The target is a DUF6491 family protein from Paraglaciecola.

Target sequence: MNILKVTSVSVGVLILTSCSSLGVNLPSHDELLRMETEQDGRACVRQRSIRGYGSLDDDVISISSSGKKRYYLATTFMNCNSLLTSFKAGFKGDFFEVCGGRNDKIITSDEACPIKSIFEFENREAAFAAYERVEKTRDDLRADAKKEQEEKEKTLKNSAD

Starting minibinder: QPPFFPAYIKHPDPEALERWARDNGVQAEIDEDRVFARASASVPRREARRLIDQVWQWAEDNE

Predicted starting complex, target first:
């Protein structure tokens, strides 16, 4: 980088900022699923078509359907931890559907979890493949942040002399 | 974050699904025509996800 003449040491401050940002501010599952699937997250699943559901993460719920689209991934605005301990949940929406991008909710015994987005897939394999790519992206970013942190610690340690 | 991926699966033969899950290291309980499935807490998260995916796959294959 030929900016040494400019002598802008602001780069040092940016390094400190990125140290706390990258380790904490990974892209959300919702953001990456939108990018990965190229969907707007407004898909709808018919309540009576829901055959089952599960949790892939504290903000990602899987939904199995008997309809034409066989599988869905739903994201929530905040962690929906009660799903990890209680399996009896309701899906609250209008017109016998649950959709992303409106005020629909997952109702558990302890809380109501607002749904942010719902993504549709032809089958379970497609949904899990998309989720796996999202997880790989997050893992790679996490590893990059950790590697950068370790290099900074090494530099600080070596300069202690 | 617990290393399990709970699933609640409707199935025409919930007893068979429960038995298959248990034979493959997944905790399972029957609730009417549905099965609760969750990986043991001692199983690493990546493996738990794989095991629960296999339970879903078997359920689909035996529908």

Nothing here was measured in a lab: the structures are predictions, and each effect is judged from the computed interface.

What happens when binder Ala7, which grazes target Tyr53, Gly54 and Phe87, goes to Arg, and binder Glu63, just brushing target Arg51, goes to Asp?

The modelled interaction gets much weaker, and the binder has no reliable placement. Arginine may crowd the interface, though neither swap is tested alone. The starting design remains the template, the best design so far, on which each step builds.

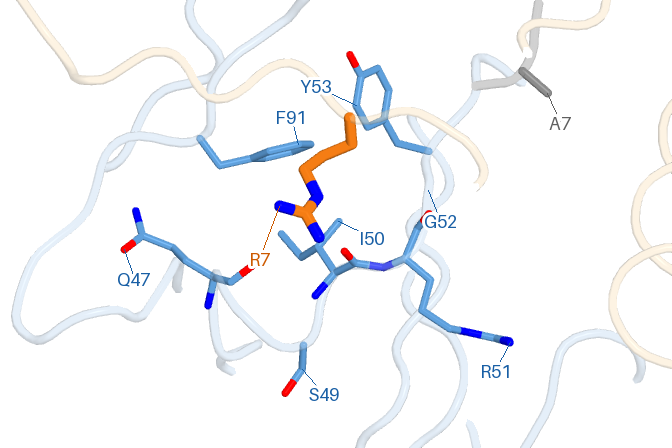
Ala7 to Arg, overlaid on the template's pose near target Arg51 and Tyr53, with the old side chain gray, the new orange and target residues blue. In every panel, a dashed line is a polar contact in that particular model; the text goes by what most predictions agree on, which may be fewer bonds.

Binder Asp53, in the second helix, forms a salt bridge with target Arg124 and rests against target Phe128. What does Asp53 to Asn do?

Predicted strength is about the same, and the template stays. Asn53 hydrogen-bonds to Arg124 and still meets Phe128, while binder Tyr8 gains contact with target Lys88. A neutral polar group apparently suffices here.

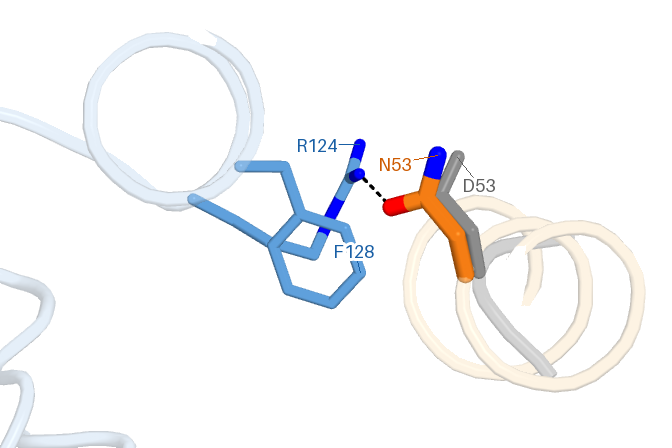
Asp53 to Asn, beside target Arg124 and Phe128.

How does Phe5 to Ser fare, at a binder loop position that leans on target Leu56?

The modelled interaction weakens sharply, leaving no dependable pose. Small, polar serine probably cannot replace the ring's hydrophobic contact.

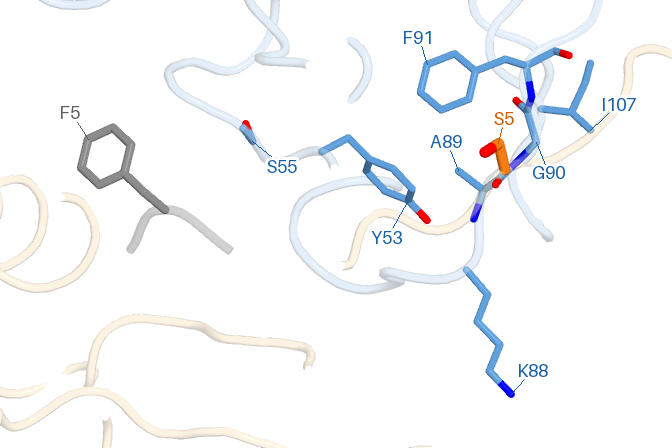
Phe5 to Ser, overlaid on the template's pose, with target Tyr53, Ser55 and Phe91.

Lys10, in the binder's first strand, lies against target Arg51 and shares a backbone hydrogen bond with it. What if Lys10 to His accompanies Phe5 to Val, beside target Leu56?

This pair weakens the modelled interaction, and the pose is uncertain. Valine may be too short to cover Leu56, but histidine could also contribute.

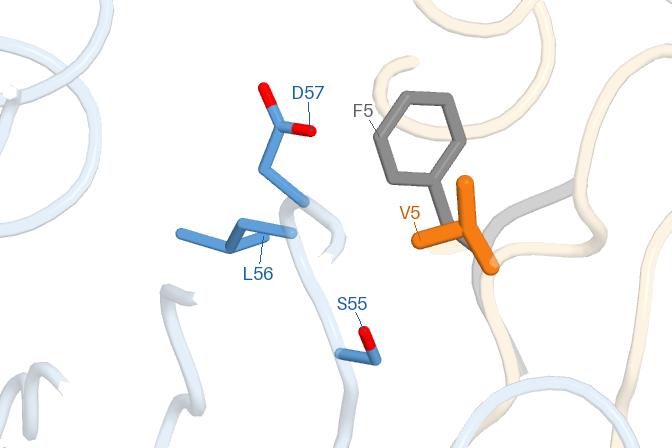
Phe5 to Val, near target Ser55, Leu56 and Asp57.

Gln57, in the binder's second helix, touches target Arg124 and hydrogen-bonds to it. What follows from Gln57 to Met?

The modelled interaction gets weaker. Met57 still lies against Arg124 but loses the hydrogen bond, suggesting that the polar tip matters.

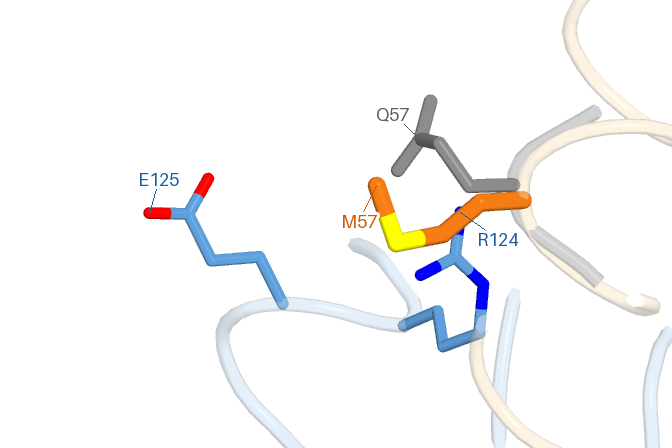
Gln57 to Met, beside target Arg124 and Glu125.

Binder Tyr8 pairs backbones with target Tyr53 and contacts both it and Phe87. Binder Arg45 hydrogen-bonds to the target's Leu56 backbone and forms a salt bridge with its Asp57. What about Tyr8 to Phe with Arg45 to Ser?

Predicted binding falls steeply, with no trustworthy placement. Losing the charge facing Asp57 is a plausible cause, though the missing tyrosine hydroxyl may count too.

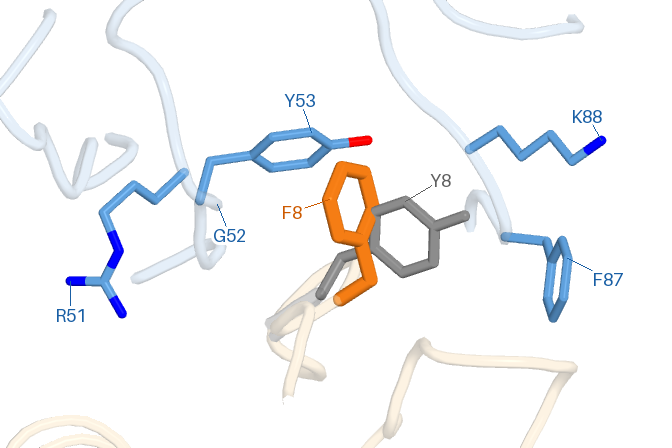
Tyr8 to Phe, near target Tyr53, Phe87 and Lys88.

What does Arg45 to Val do alone, where the binder's second helix meets target Leu56 and Asp57?

The modelled interaction weakens and the pose is unresolved. Valine has neither arginine's reach nor its charge, so it presumably leaves Asp57 unpaired.

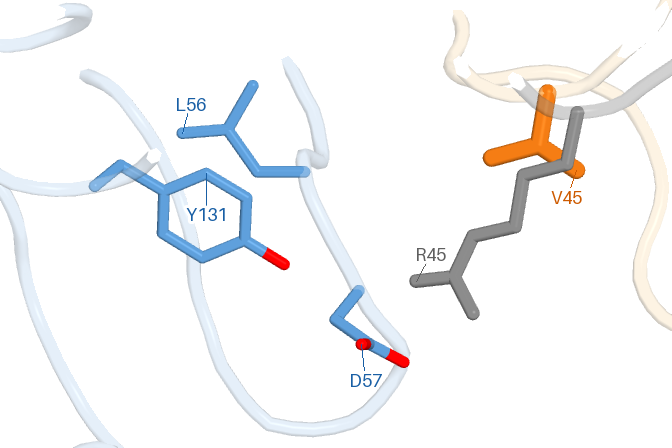
Arg45 to Val, near target Leu56, Asp57 and Tyr131.

Binder Gln1 has no lasting target contact, whereas Gln57 hydrogen-bonds to target Arg124. How do Gln1 to Tyr and Gln57 to Trp fare together?

The result is a weaker modelled interaction, without a reliable pose. As with methionine, losing glutamine's bond to Arg124 may be responsible, but this step does not separate the swaps.

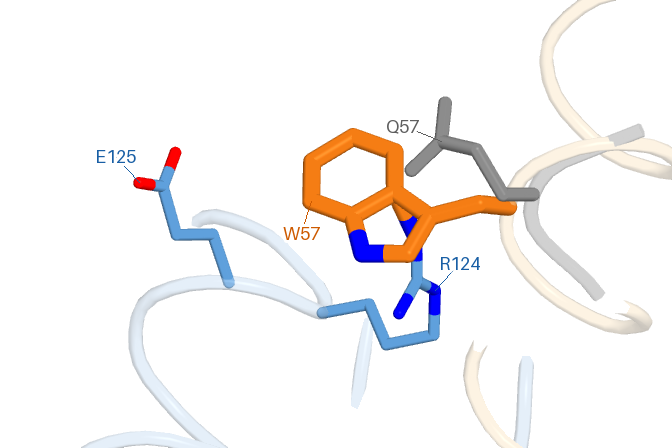
Gln57 to Trp, beside target Arg124 and Glu125.

Phe36, in the binder's third strand, touches target Phe87, and binder Trp56 lies across target Gly52, Tyr53, Ser64 and Arg124. What comes of Phe36 to Val with Trp56 to Tyr?

The modelled interaction loses strength, and placement is uncertain. Tyrosine may cover tryptophan's broad patch less fully, although valine could share the blame.

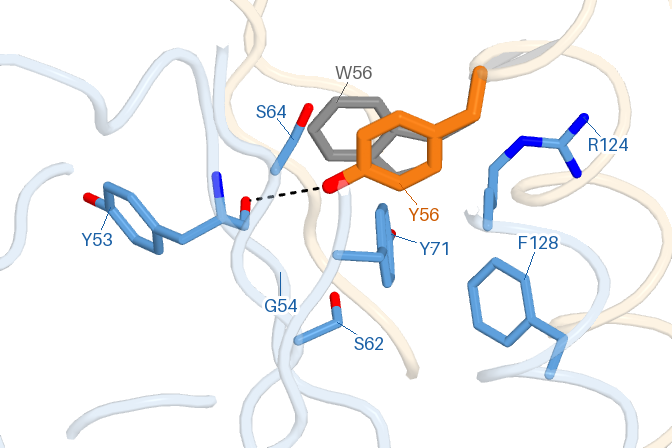
Trp56 to Tyr, near target Tyr53, Ser64 and Arg124.

Ala37, also in the binder's third strand, only skims target Phe87. What is the effect of Ala37 to Ile?

Predicted binding weakens. Ile37 finds no consistent target contact, and binder Arg38 stops touching Phe87. The added bulk may disturb how the strand sits.

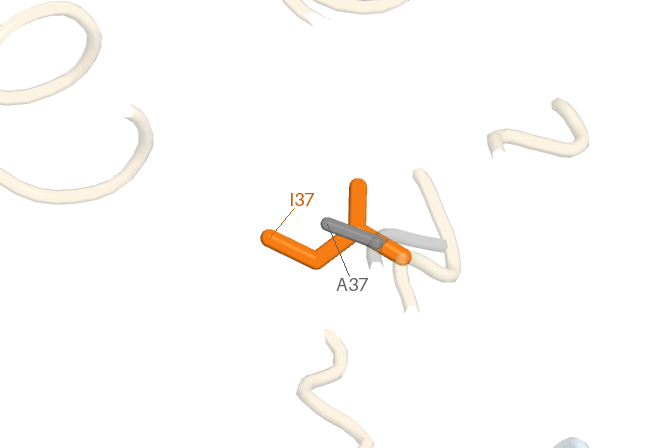
Ala37 to Ile, with no target residue close enough to be drawn.

What happens on combining Phe5 to Leu beside target Leu56, Lys10 to Leu against target Arg51, and Asp53 to Asn facing target Arg124 and Phe128?

The modelled interaction gets stronger, and all three swaps enter the template. Leu5 and Leu10 keep their predecessors' contacts, while Asn53 trades the salt bridge for a hydrogen bond. Binder Tyr8 gains target Lys88, and binder Arg38 leaves target Phe87. Since Asn53 alone changed little, one or both leucines probably help, perhaps by removing lysine's positive charge beside Arg51.

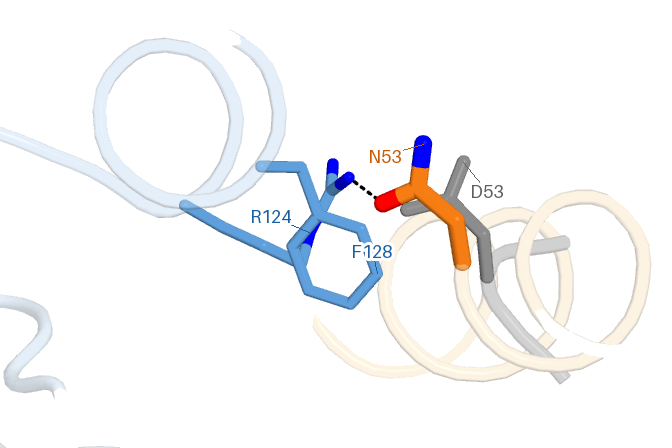
Asp53 to Asn within the triple swap, beside target Arg124 and Phe128.

Trp20, in the binder's first helix, has no regular target contact, while binder Asn53 and Gln57 hydrogen-bond to target Arg124. What of Trp20 to Phe, Asn53 to Asp and Gln57 to Glu?

Together they weaken the modelled interaction. Both acids form salt bridges with Arg124, and binder Arg45 and Arg49 gain links to target Asp58 and Leu56, respectively. However, Glu57 sits near the like charge of target Glu125, and binder Tyr8 loses target Phe87. Repulsion may outweigh the gains, or Phe20 may alter the binder's own packing.

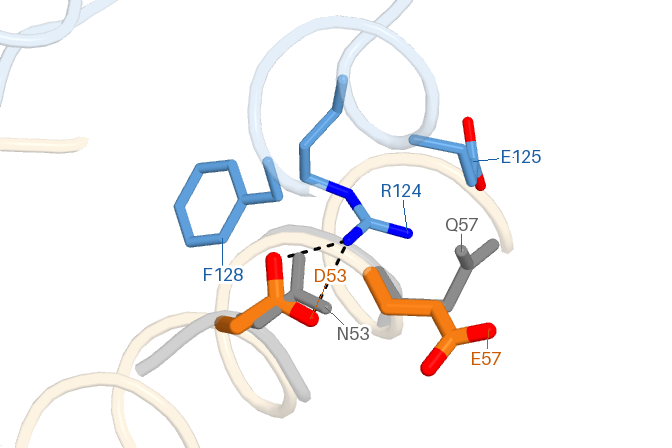
Asn53 to Asp and Gln57 to Glu, near target Arg124, Glu125 and Phe128.

Binder Phe4 brushes target Leu84, Leu5 meets target Leu56, and Gln57 bonds to target Arg124. How do Phe4 to Ile, Leu5 to Met and Gln57 to Met fare?

The modelled interaction comes out weaker. Ile4 and Met5 keep similar contacts, but Met57 lacks the hydrogen bond and binder Tyr8 loses target Phe87. Met57 is a likely contributor, given its earlier effect alone.

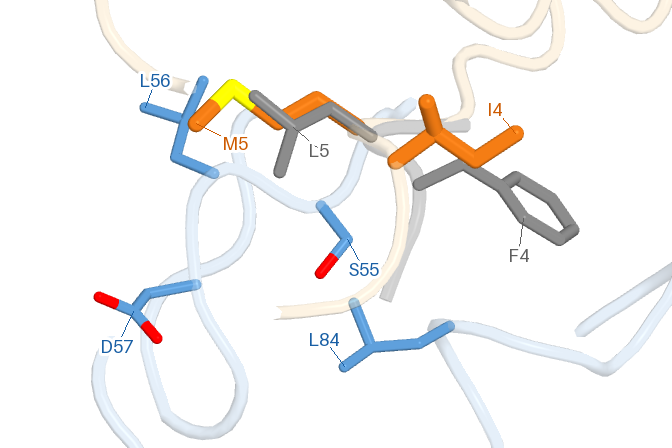
Leu5 to Met and Phe4 to Ile, near target Leu56 and Leu84.

What does Phe36 to Glu do, where the binder's ring rests on target Phe87?

It strengthens the modelled interaction and joins the template. Glu36 still lies against Phe87, so that contact needs no ring on the binder. The contacts do not explain the gain.

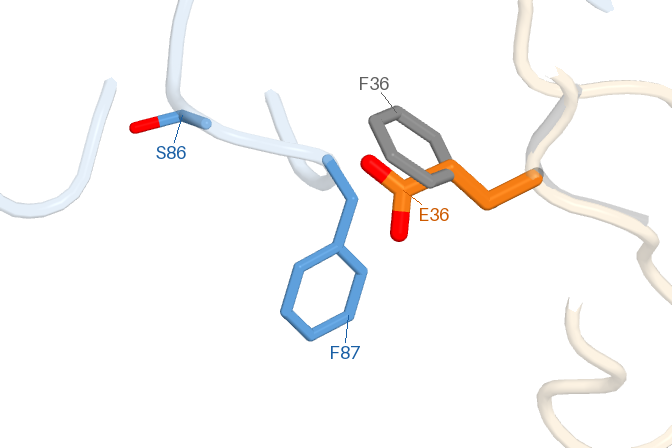
Phe36 to Glu, beside target Ser86 and Phe87.

Binder Arg38 now hydrogen-bonds to the backbone of target Thr85, and binder Asn53 meets target Arg124 and Phe128. What follows from Arg38 to Ser with Asn53 to Asp?

The modelled interaction grows stronger, and both swaps are carried forward. Ser38 touches target Phe87, and Asp53 restores the salt bridge to Arg124. Binder Pro6 gains Thr85, while binder Arg49 loses target Leu56. Asp and Asn performed alike earlier, hinting that the smaller residue at 38 improves the fit.

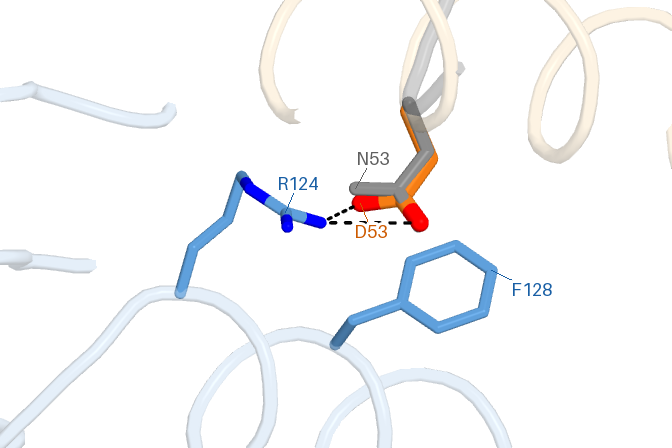
Asn53 to Asp, beside target Arg124 and Phe128.

Arg49, in the binder's second helix, lies against target Tyr131 and forms salt bridges with target Glu132 and Glu135. What about Arg49 to Gly?

The modelled interaction becomes far weaker. Gly49 merely grazes target Leu56 and Phe128, and the binder shifts, gaining contacts elsewhere but shedding some at its Pro3, Leu5 and Pro6. Arginine probably anchors the helix, which glycine may also destabilize.

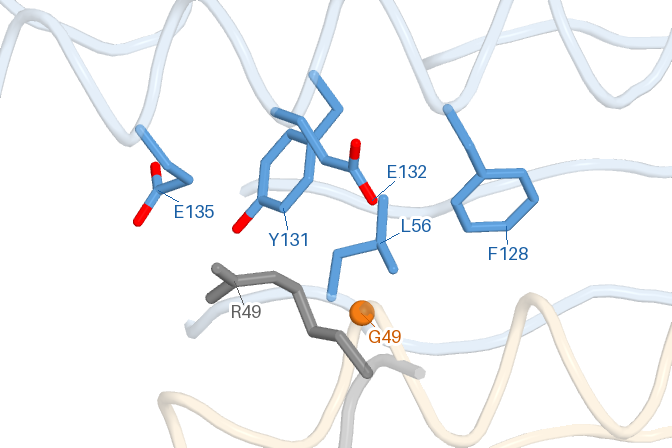
Arg49 to Gly, near target Tyr131, Glu132 and Glu135.

Binder loop residue Ser42 has no persistent target contact, and binder Arg45 pairs with target Asp57. What do Ser42 to Asp and Arg45 to Lys bring?

They give a stronger modelled interaction, and the template takes both. Lys45 keeps the salt bridge and also nestles against Asp57, binder Arg49 regains target Leu56, and Asp42 has no steady partner on the target. Lysine may fit more snugly, but neither swap is isolated.

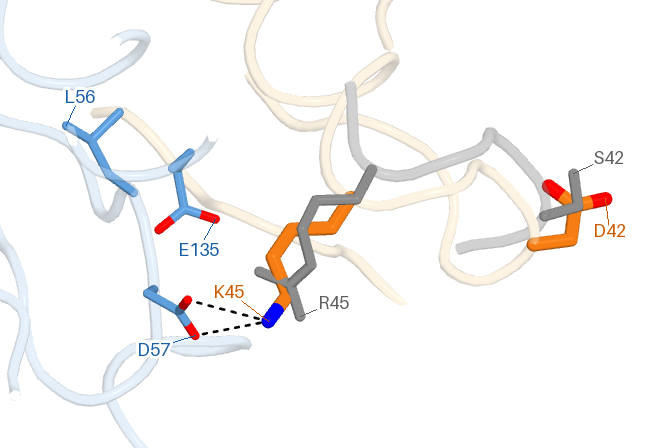
Arg45 to Lys and Ser42 to Asp, with target Leu56, Asp57 and Glu135.

Binder Leu5 touches target Leu56 and shares a backbone hydrogen bond with target Leu84, while binder Lys45 holds target Asp57. How do Leu5 to Thr and Lys45 to Asn fare?

The modelled interaction weakens greatly, and no credible pose emerges. Losing a hydrophobic contact and a charge pair probably both matter, as the single swaps at these positions suggest.

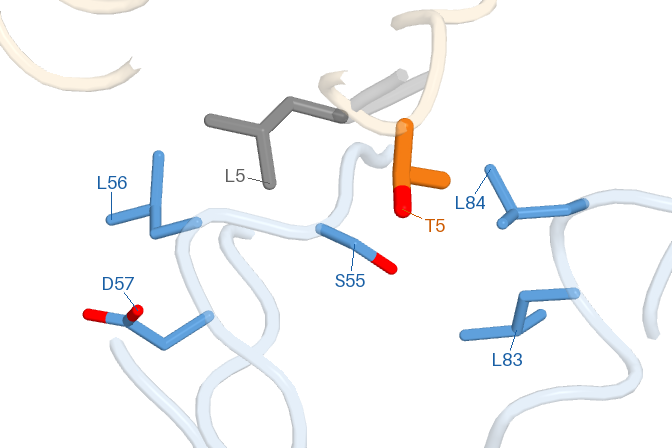
Leu5 to Thr, near target Leu56, Leu83 and Leu84.

The best design carries Phe5 to Leu, Lys10 to Leu, Phe36 to Glu, Arg38 to Ser, Ser42 to Asp and Arg45 to Lys. Its interface is confidently predicted, and its modelled interaction is far stronger than the starting design's.

Final sequence: QPPFLPAYILHPDPEALERWARDNGVQAEIDEDRVEASASADVPKREARRLIDQVWQWAEDNE

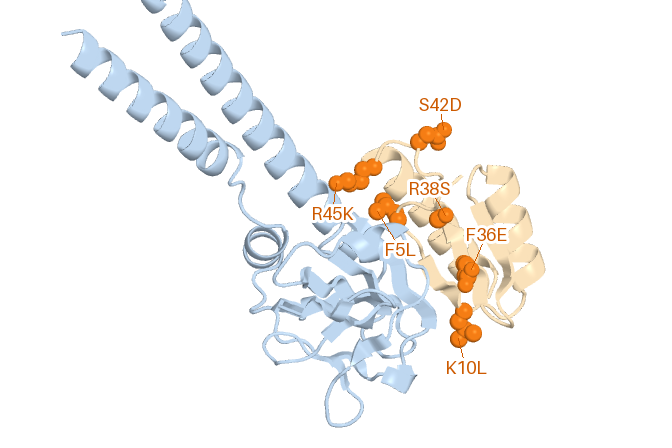
The final complex, with the target pale blue, the binder pale orange and side chains that differ from the start as orange spheres.

The predictions favor a binder whose Pro6, Tyr8 and Leu10 pair backbones with target Ser55, Tyr53 and Arg51, with a sizeable hydrophobe such as leucine at 5 against target Leu56. Beside target Phe87, they prefer Glu to Phe at binder position 36 and accommodate Ser at 38.

Along the binder's second helix, they favor matched charges: Lys or Arg at 45 for target Asp57, and Arg49 for target Glu132 and Glu135. Target Arg124 is met by the binder's Asp or Asn at 53, Gln57, Glu60 and broad Trp56, though the last two are not tested alone.

The predictions argue against small polar residues at binder position 5, added bulk at 37, loss of positive charge at 45 or 49, and replacing Gln57 with a hydrophobe or, less certainly, with an acid close to target Glu125.